Tuning an antibody against a DUF2188 domain

The target is a DUF2188 domain-containing protein from Cellulomonadaceae: MEVLGREEATMVQVHTIHDGGQWRNRVDGLQQGTAYDDRSCAVAAGRLIVSELGGTFYGHDVDGHVVESWASSARPRRETVTARYTA

The starting antibody Fv, numbered sequentially along each chain, is: VH: QVQLVQSGAEVKKPGSSVKVSCKASGGTFRRYYISWVRQAPGQGLEWMGGIIPVFDDANYAQKFQGRVTITADESTSTAYMELSSLRSEDTAVYYCARVDARDDYQLVVDVWGQGTMVTVSS VL: QSVLTQPPSVSGAPGQRVTISCTGGNSNIGAGSPIHWYQQLPGAAPKLLIYGRSNRPSGVPDRFSGSQSGTSASLAITGLQADDEADYYCQSADSSTNILFFGGGTQLTVL

Co-folded model of the target and the binder:
Amino acid sequence: MEVLGREEATMVQVHTIHDGGQWRNRVDGLQQGTAYDDRSCAVAAGRLIVSELGGTFYGHDVDGHVVESWASSARPRRETVTARYTA
Amino acid sequence: QVQLVQSGAEVKKPGSSVKVSCKASGGTFRRYYISWVRQAPGQGLEWMGGIIPVFDDANYAQKFQGRVTITADESTSTAYMELSSLRSEDTAVYYCARVDARDDYQLVVDVWGQGTMVTVSS
Amino acid sequence: QSVLTQPPSVSGAPGQRVTISCTGGNSNIGAGSPIHWYQQLPGAAPKLLIYGRSNRPSGVPDRFSGSQSGTSASLAITGLQADDEADYYCQSADSSTNILFFGGGTQLTVL
């Protein structure tokens, strides 16, 4: 499945980090462009990503230490959704 | 097998725009970083920008800022690159590229599209 | 201006060993950023050859190897074959901005 010979990840890892005086979320290594002045807003956004995709959230402090974590299961796929919207 | 299939070759006049599509099949699209890289005839690879489809989070190389727009449609697993105000120097093959960003490898292209030739001529 | 500098061309005879250098600076290679390598055969799209400094994807022969030290990275090709005639690119990235940087490319000729 993966070109690099690794299993394709089904679970996401989200880190809320302090970067350049602001807070951002990094999802599977990709830093998002949205920056937050308030850590709690970044944390809320990061946990929302984990709740949607399934995985683990790690919240960092200003010094980079992980100070909180949270895990969630992936939202179940809906097998019949496309049939409902066919016109 | 993951594939990126791009739209066909285009011939354009100066001052116009081009929009190239890149459809992913056989693998995950929405959580990857989809980049666009062009190559003028006889020249090297030039990164133009990229998007994280699930977040609609695009960024652009400074050289192309203001002329390039990168978008994605998760429902069809398709990314798009639109380049405006075309000039003859924009004649190139345009590639889409799927980027794996896991910590150990720090943004590596694991799949390339076949390329789309865009020719800009009077 | 390329952040990563490669020789424009290298050549070798069949069976020989060649190396292709990729020189960066203290802020990328010198700071430990991993270098990836791509092979582009004539008329084809690039293909991942080496990733994360020295790892080979499935299907890449072990006569291709990568290394990285100081401000430079190197791709080595042993047992050179005519089918190795291609352009080779090194690539790094800035993970804080998601910007990719490609070297200028090296044309390998097999004589």

Every structure and effect here is a computer prediction, and nothing has been measured in a lab.

What happens when VH takes D57E, A101S, Q106D and L107Y together? VH Asp57 hydrogen-bonds to the backbone of target Gly33, VH Ala101 rests on target Gly29 and Leu30, VH Leu107 grazes that leucine, and VH Gln106 has no lasting contact. This variant is predicted to stabilize the complex greatly and becomes the baseline. In a shifted pose, VH Glu57 lies along target Gly33 and Thr34 and hydrogen-bonds to both, while VH Tyr107 covers Leu30 and bonds to the Gln31 backbone. Longer reach into this target loop may help, though no single mutation can be credited.

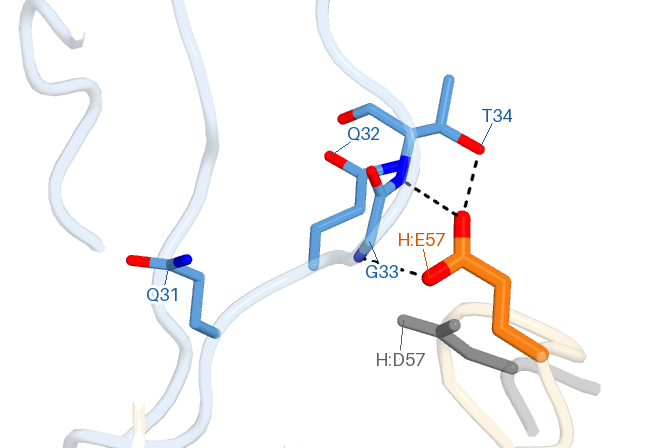
VH D57E beside target Gln31 to Thr34, with the old side chain in gray, the new one in orange and the target in blue. Dashes in these pictures mark polar contacts in a single prediction; the text goes by what most predictions agree on, which may be fewer bonds.

How about VH T28Y and R31W with VL S95N and N98L? VH Arg31 forms a salt bridge with target Asp28 and bonds to the Ala9 and Met11 backbone, and VL Asn98 bonds to the target's Gln31 backbone. VH Thr28 and VL Ser95 make only glancing contact. The prediction is a strongly destabilized complex, with no reliable binding arrangement. Replacing polar bonding groups with tryptophan and leucine is a plausible cause.

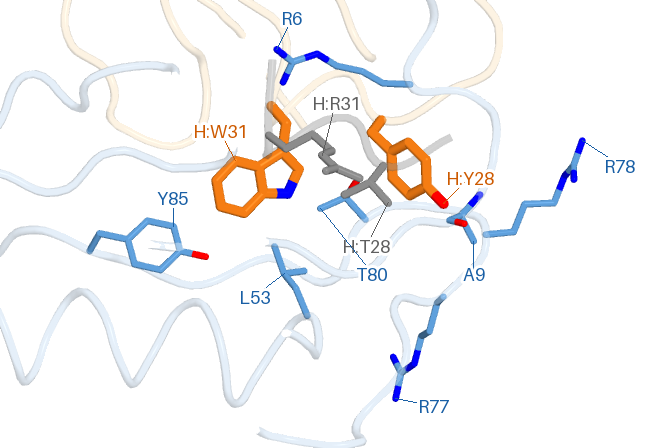
VH R31W and T28Y, with target residues including Arg6, Ala9 and Leu53.

What do VH Y32W, S101Y and D110Q plus VL S96V do? VH Tyr32 hydrogen-bonds to target Glu8, VH Ser101 fits against target Gly29 and Leu30, VH Asp110 meets target Leu4, and VL Ser96 brushes target Gln31. Together they are predicted to destabilize the complex severely. The antibody's placement becomes uncertain, perhaps because a tyrosine ring needs more room than the serine's site offers.

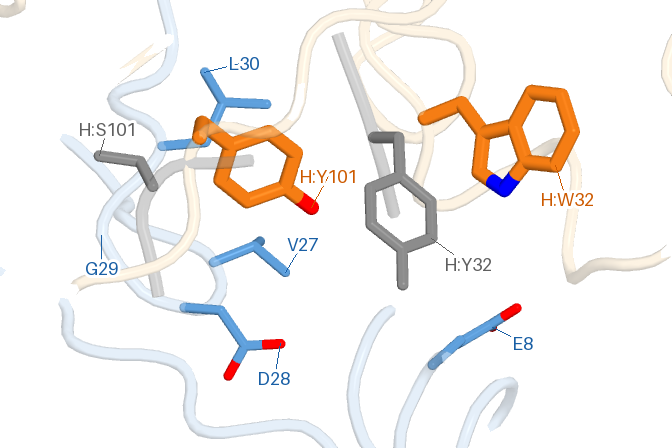
VH S101Y and Y32W, with target Glu8 and Val27 to Leu30.

What comes of VH Y33L and E57D with VL G30D and I99T? VH Tyr33 leans on target Leu30 and VH Glu57 on target Gly33 and Thr34, while neither VL residue holds a contact. The variant is predicted to destabilize the complex. VH Leu33 still meets Leu30, and VH Asp57 keeps the hydrogen bonds but no longer lies snugly along the target loop, which may be the cost of a shorter side chain.

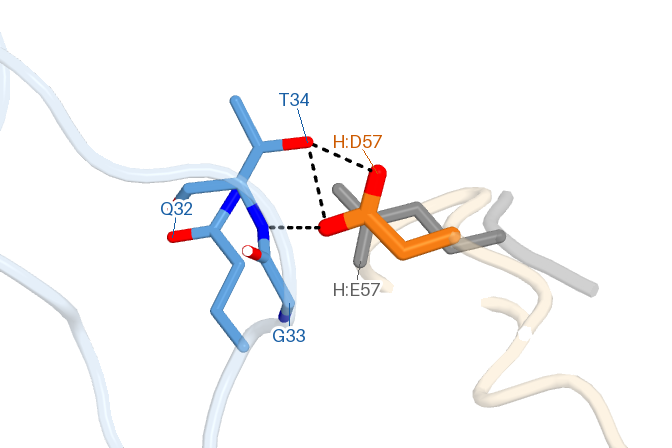
VH E57D beside target Gln32, Gly33 and Thr34.

How does VH V54K fare alongside VL S58P? VH Val54 nestles against target Val27 and Ile49, and VL Ser58 skims target Met1. A large predicted destabilization follows, with no dependable pose. Burying a charge against a hydrophobic patch is the likely problem, although the proline may contribute.

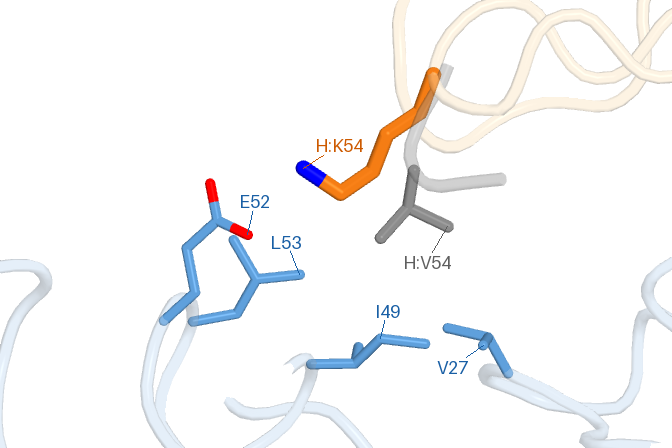
VH V54K with target Val27, Ile49, Glu52 and Leu53.

What if VH receives G27N, T28L and R31H? VH Gly27 and Thr28 lightly touch target Glu8, while VH Arg31 pairs with target Asp28 and bonds to the Ala9 and Met11 backbone. These mutations are predicted to destabilize the complex. The pose moves, and VH His31 keeps the bond to Ala9 but loses the salt bridge and the bond to Met11. Histidine, shorter and mostly uncharged, may be a poor substitute here.

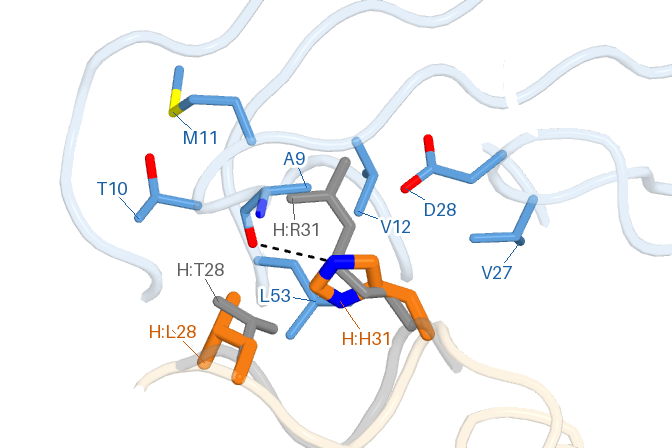
VH R31H and T28L, with target residues including Ala9 to Val12 and Asp28.

What is the effect of VH R98I, Y105G and Y107H? VH Arg98 now pairs with target Glu8, VH Tyr105 rests on target Leu4, and VH Tyr107 engages target Leu30 and Gln31. The trio is predicted to stabilize the complex and becomes the baseline. The new residues make little contact, but VH Ile52 and Phe55 close in on target Leu30. Trimming bulk from CDR-H3 may let CDR-H2 settle closer.

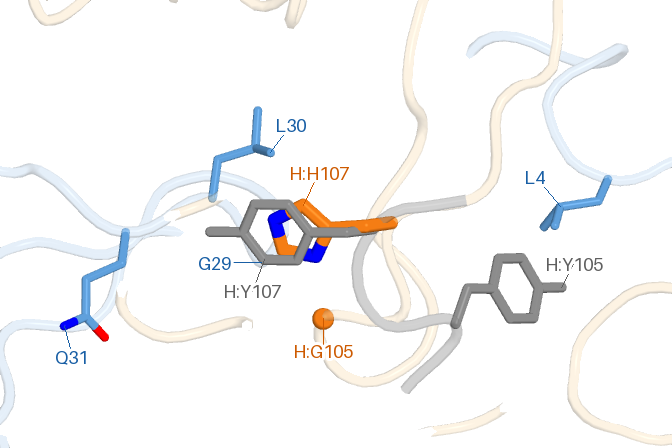
VH Y107H and Y105G, with target Leu4 and Gly29 to Gln31.

What follows from VH P53L and I98R? Neither VH Pro53 nor Ile98 has a steady partner on the target. The complex is predicted to be stabilized, so both mutations carry forward. The restored VH Arg98 forms salt bridges with target Glu2 and Glu7, and new hydrogen bonds link VH Thr28 to target Glu7 and VH Ser101 to target Gly29. Charge pairing may help, but VH Leu53, though out of contact, could also matter by reshaping its loop.

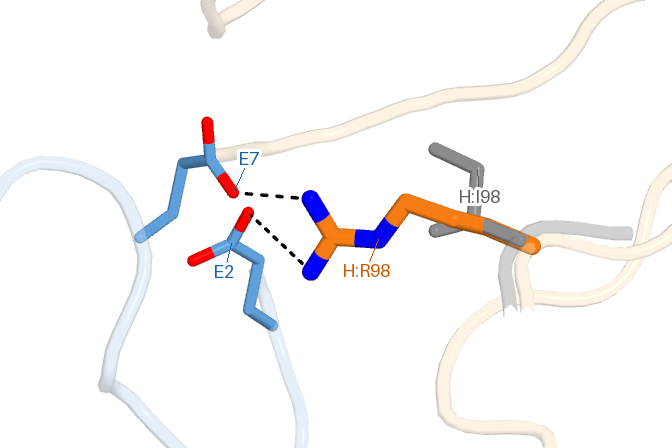
VH I98R with target Glu2 and Glu7.

What about VH Y33R and D110V? VH Tyr33 sits against target Leu30, and VH Asp110 against target Leu4. This pair is predicted to destabilize the complex. Both replacements keep those contacts, but target Arg6 loses its bonds to VH Arg102 and Asp104. The cost may be indirect, through a disturbed CDR-H3.

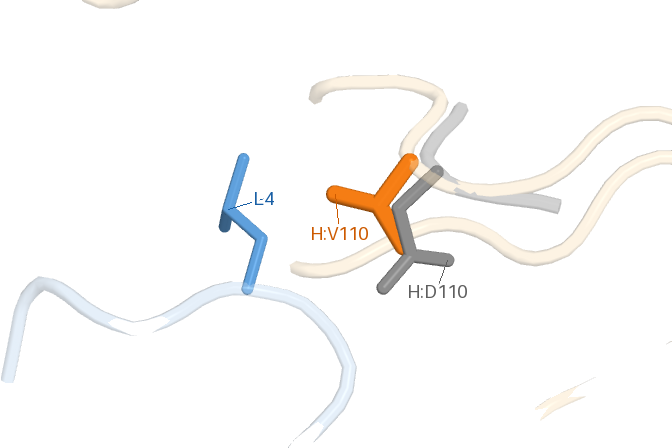
VH D110V beside target Leu4.

How do VH R31K and R98N compare with the baseline? VH Arg31 pairs with target Asp28, and VH Arg98 with target Glu2 and Glu7. Predicted stability is about unchanged, and the baseline stays. Those salt bridges vanish as the pose shifts, while VH Lys31 keeps a bond to the target's Thr10 backbone and contacts Val12 and Leu53. The bridges therefore look dispensable, at least in this combination.

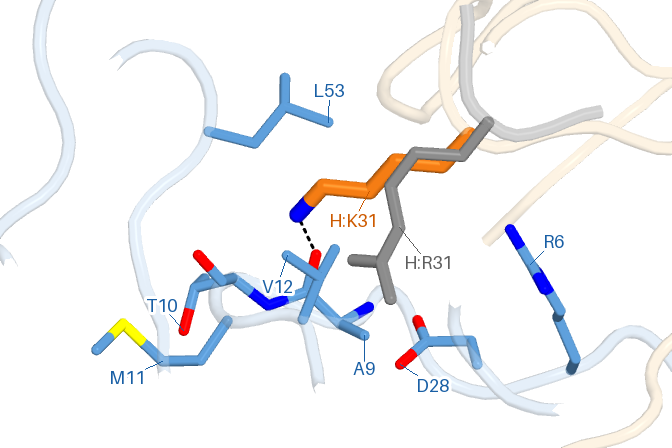
VH R31K, with target residues including Thr10, Val12, Asp28 and Leu53.

What happens with VH R30Y and Y32E plus VL S96L? VH Arg30 forms a salt bridge with target Glu52, VH Tyr32 grazes target Glu7, and the VL Ser96 backbone bonds to target Gln31. The variant is predicted to destabilize the complex sharply. VH Tyr30 rests on target Leu53 instead, the VL bond disappears, and the shifted pose parts VH Val54 from target Ile49. VH Glu32 finds no partner and may be repelled by the target's acidic N-terminal stretch.

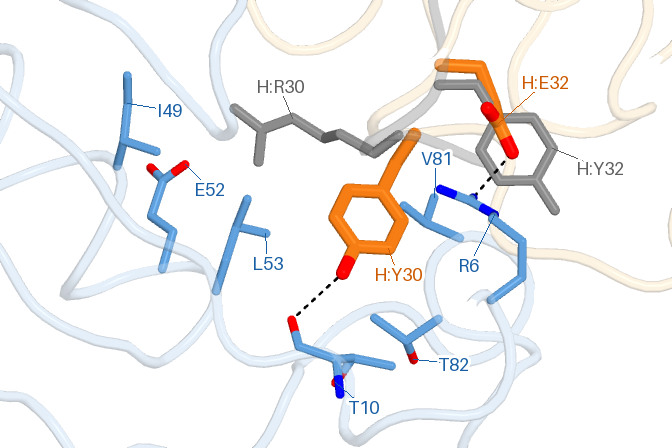
VH R30Y and Y32E, with target residues including Ile49, Glu52 and Leu53.

What do VH R30L, R31P, F55A and S101Y bring? The two arginines pair with target Glu52 and Asp28, VH Phe55 lies across target Asn25, Val27, Gln31 and Gln32, and VH Ser101 bonds to the target's Gly29 backbone. The predicted result is a much less stable complex whose arrangement cannot be trusted. Lost charges, a missing aromatic ring and crowding at VH 101 could all contribute.

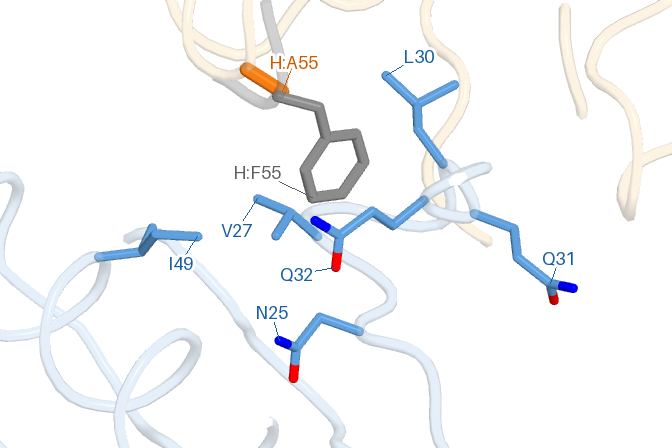
VH F55A laid onto the baseline pose, with target residues including Asn25, Val27, Gln31 and Gln32.

How does the set VH R31K, Y33R, S101D and H107R behave? VH Arg31 pairs with target Asp28, while VH Tyr33, Ser101 and His107 surround target Leu30. It is predicted to destabilize the complex heavily. In the shifted pose VH Lys31 keeps the salt bridge, but VH Arg33 and Asp101 only graze Leu30 and VH Arg107 loses contact. Ringing a hydrophobic side chain with charges is the probable cause.

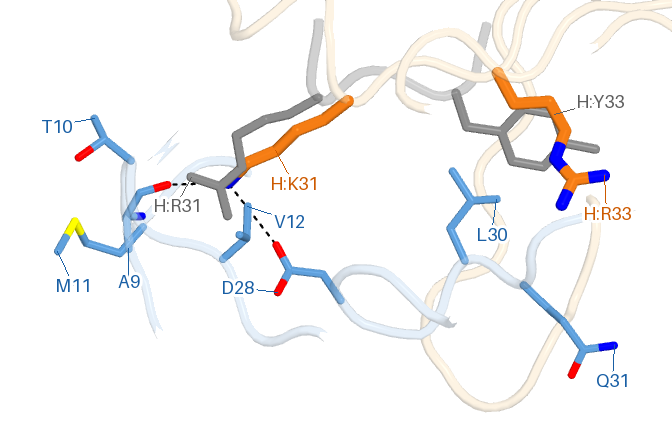
VH R31K and Y33R, with target residues including Ala9, Asp28 and Leu30.

What changes with VH F55Y and G105A plus VL N98L? VH Phe55 covers target Val27 and its neighbors, VH Gly105 brushes target Arg6, and VL Asn98 bonds to the target's Gln31 backbone. Destabilization of the complex is predicted. VH Tyr55 gains bonds to the target backbone at Asn25, Val27 and Leu30, and VL Leu98 trades its bond for contact with Leu30. The pose shifts, however, breaking links to target Glu7 and Gly29, and those losses may outweigh the gains.

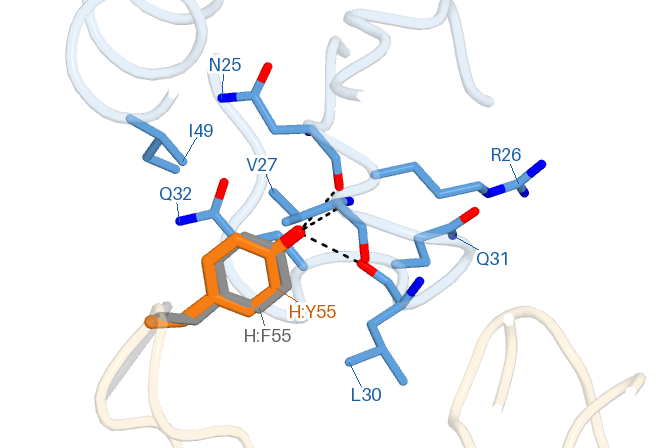
VH F55Y, with target residues including Asn25, Val27 and Leu30.

What results from VH E57D, S101A, D106Y and H107L? VH Glu57 bonds to target Gly33 and Thr34, VH Ser101 bonds to target Gly29, VH His107 touches target Leu30, and VH Asp106 has no steady partner. These too are predicted to destabilize the complex. The pose shifts, the bonds to Thr34 and Gly29 go, and VH Leu107 only skims Leu30, suggesting a looser grip on this loop.

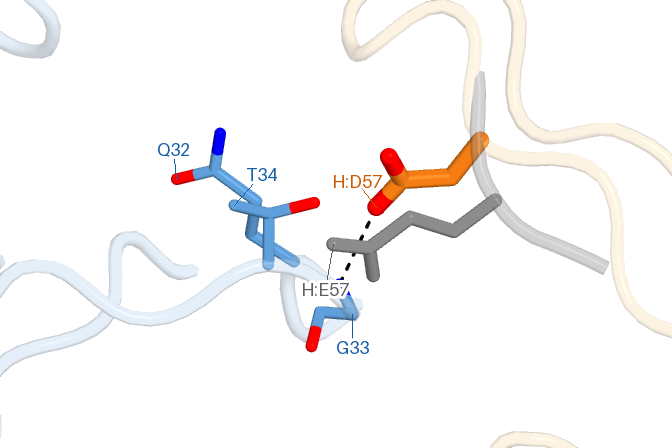
VH E57D next to target Gln32, Gly33 and Thr34.

The best design overall carries VH P53L, D57E, A101S, Y105G, Q106D and L107H, with VL unchanged, and is predicted to form a far more stable complex than the start: VH: QVQLVQSGAEVKKPGSSVKVSCKASGGTFRRYYISWVRQAPGQGLEWMGGIILVFDEANYAQKFQGRVTITADESTSTAYMELSSLRSEDTAVYYCARVDSRDDGDHVVDVWGQGTMVTVSS VL: QSVLTQPPSVSGAPGQRVTISCTGGNSNIGAGSPIHWYQQLPGAAPKLLIYGRSNRPSGVPDRFSGSQSGTSASLAITGLQADDEADYYCQSADSSTNILFFGGGTQLTVL

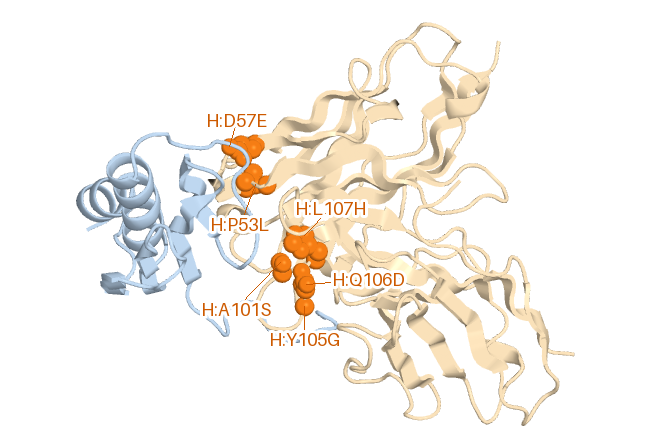
The final complex, with the target in pale blue, the antibody in pale orange and the changed side chains as orange spheres.

Since mutations always came in groups, preferences at single positions are inferences. The predictions favor a close hold on the target's Gly29 to Thr34 loop: glutamate at VH 57, a small residue such as serine at VH 101, and uncharged neighbors for target Leu30, including VH Tyr33, Ile52 and His107. They also favor hydrophobic VH Val54 and Phe55 over the target's Val27 and Ile49 patch, and VL Ser96 and Asn98 bonding to target Gln31.

Around that core, the favored design sets VH Arg30 against target Glu52, VH Arg31 against Asp28, VH Arg98 against Glu2 and Glu7, and VH Asp100 and Asp104 against Arg6, though the bridges from VH 31 and 98 appear optional. The predictions argue against charges on the hydrophobic patches, bulk at VH 101, a shorter side chain at VH 57, and replacing VH Arg31 with tryptophan, histidine or proline.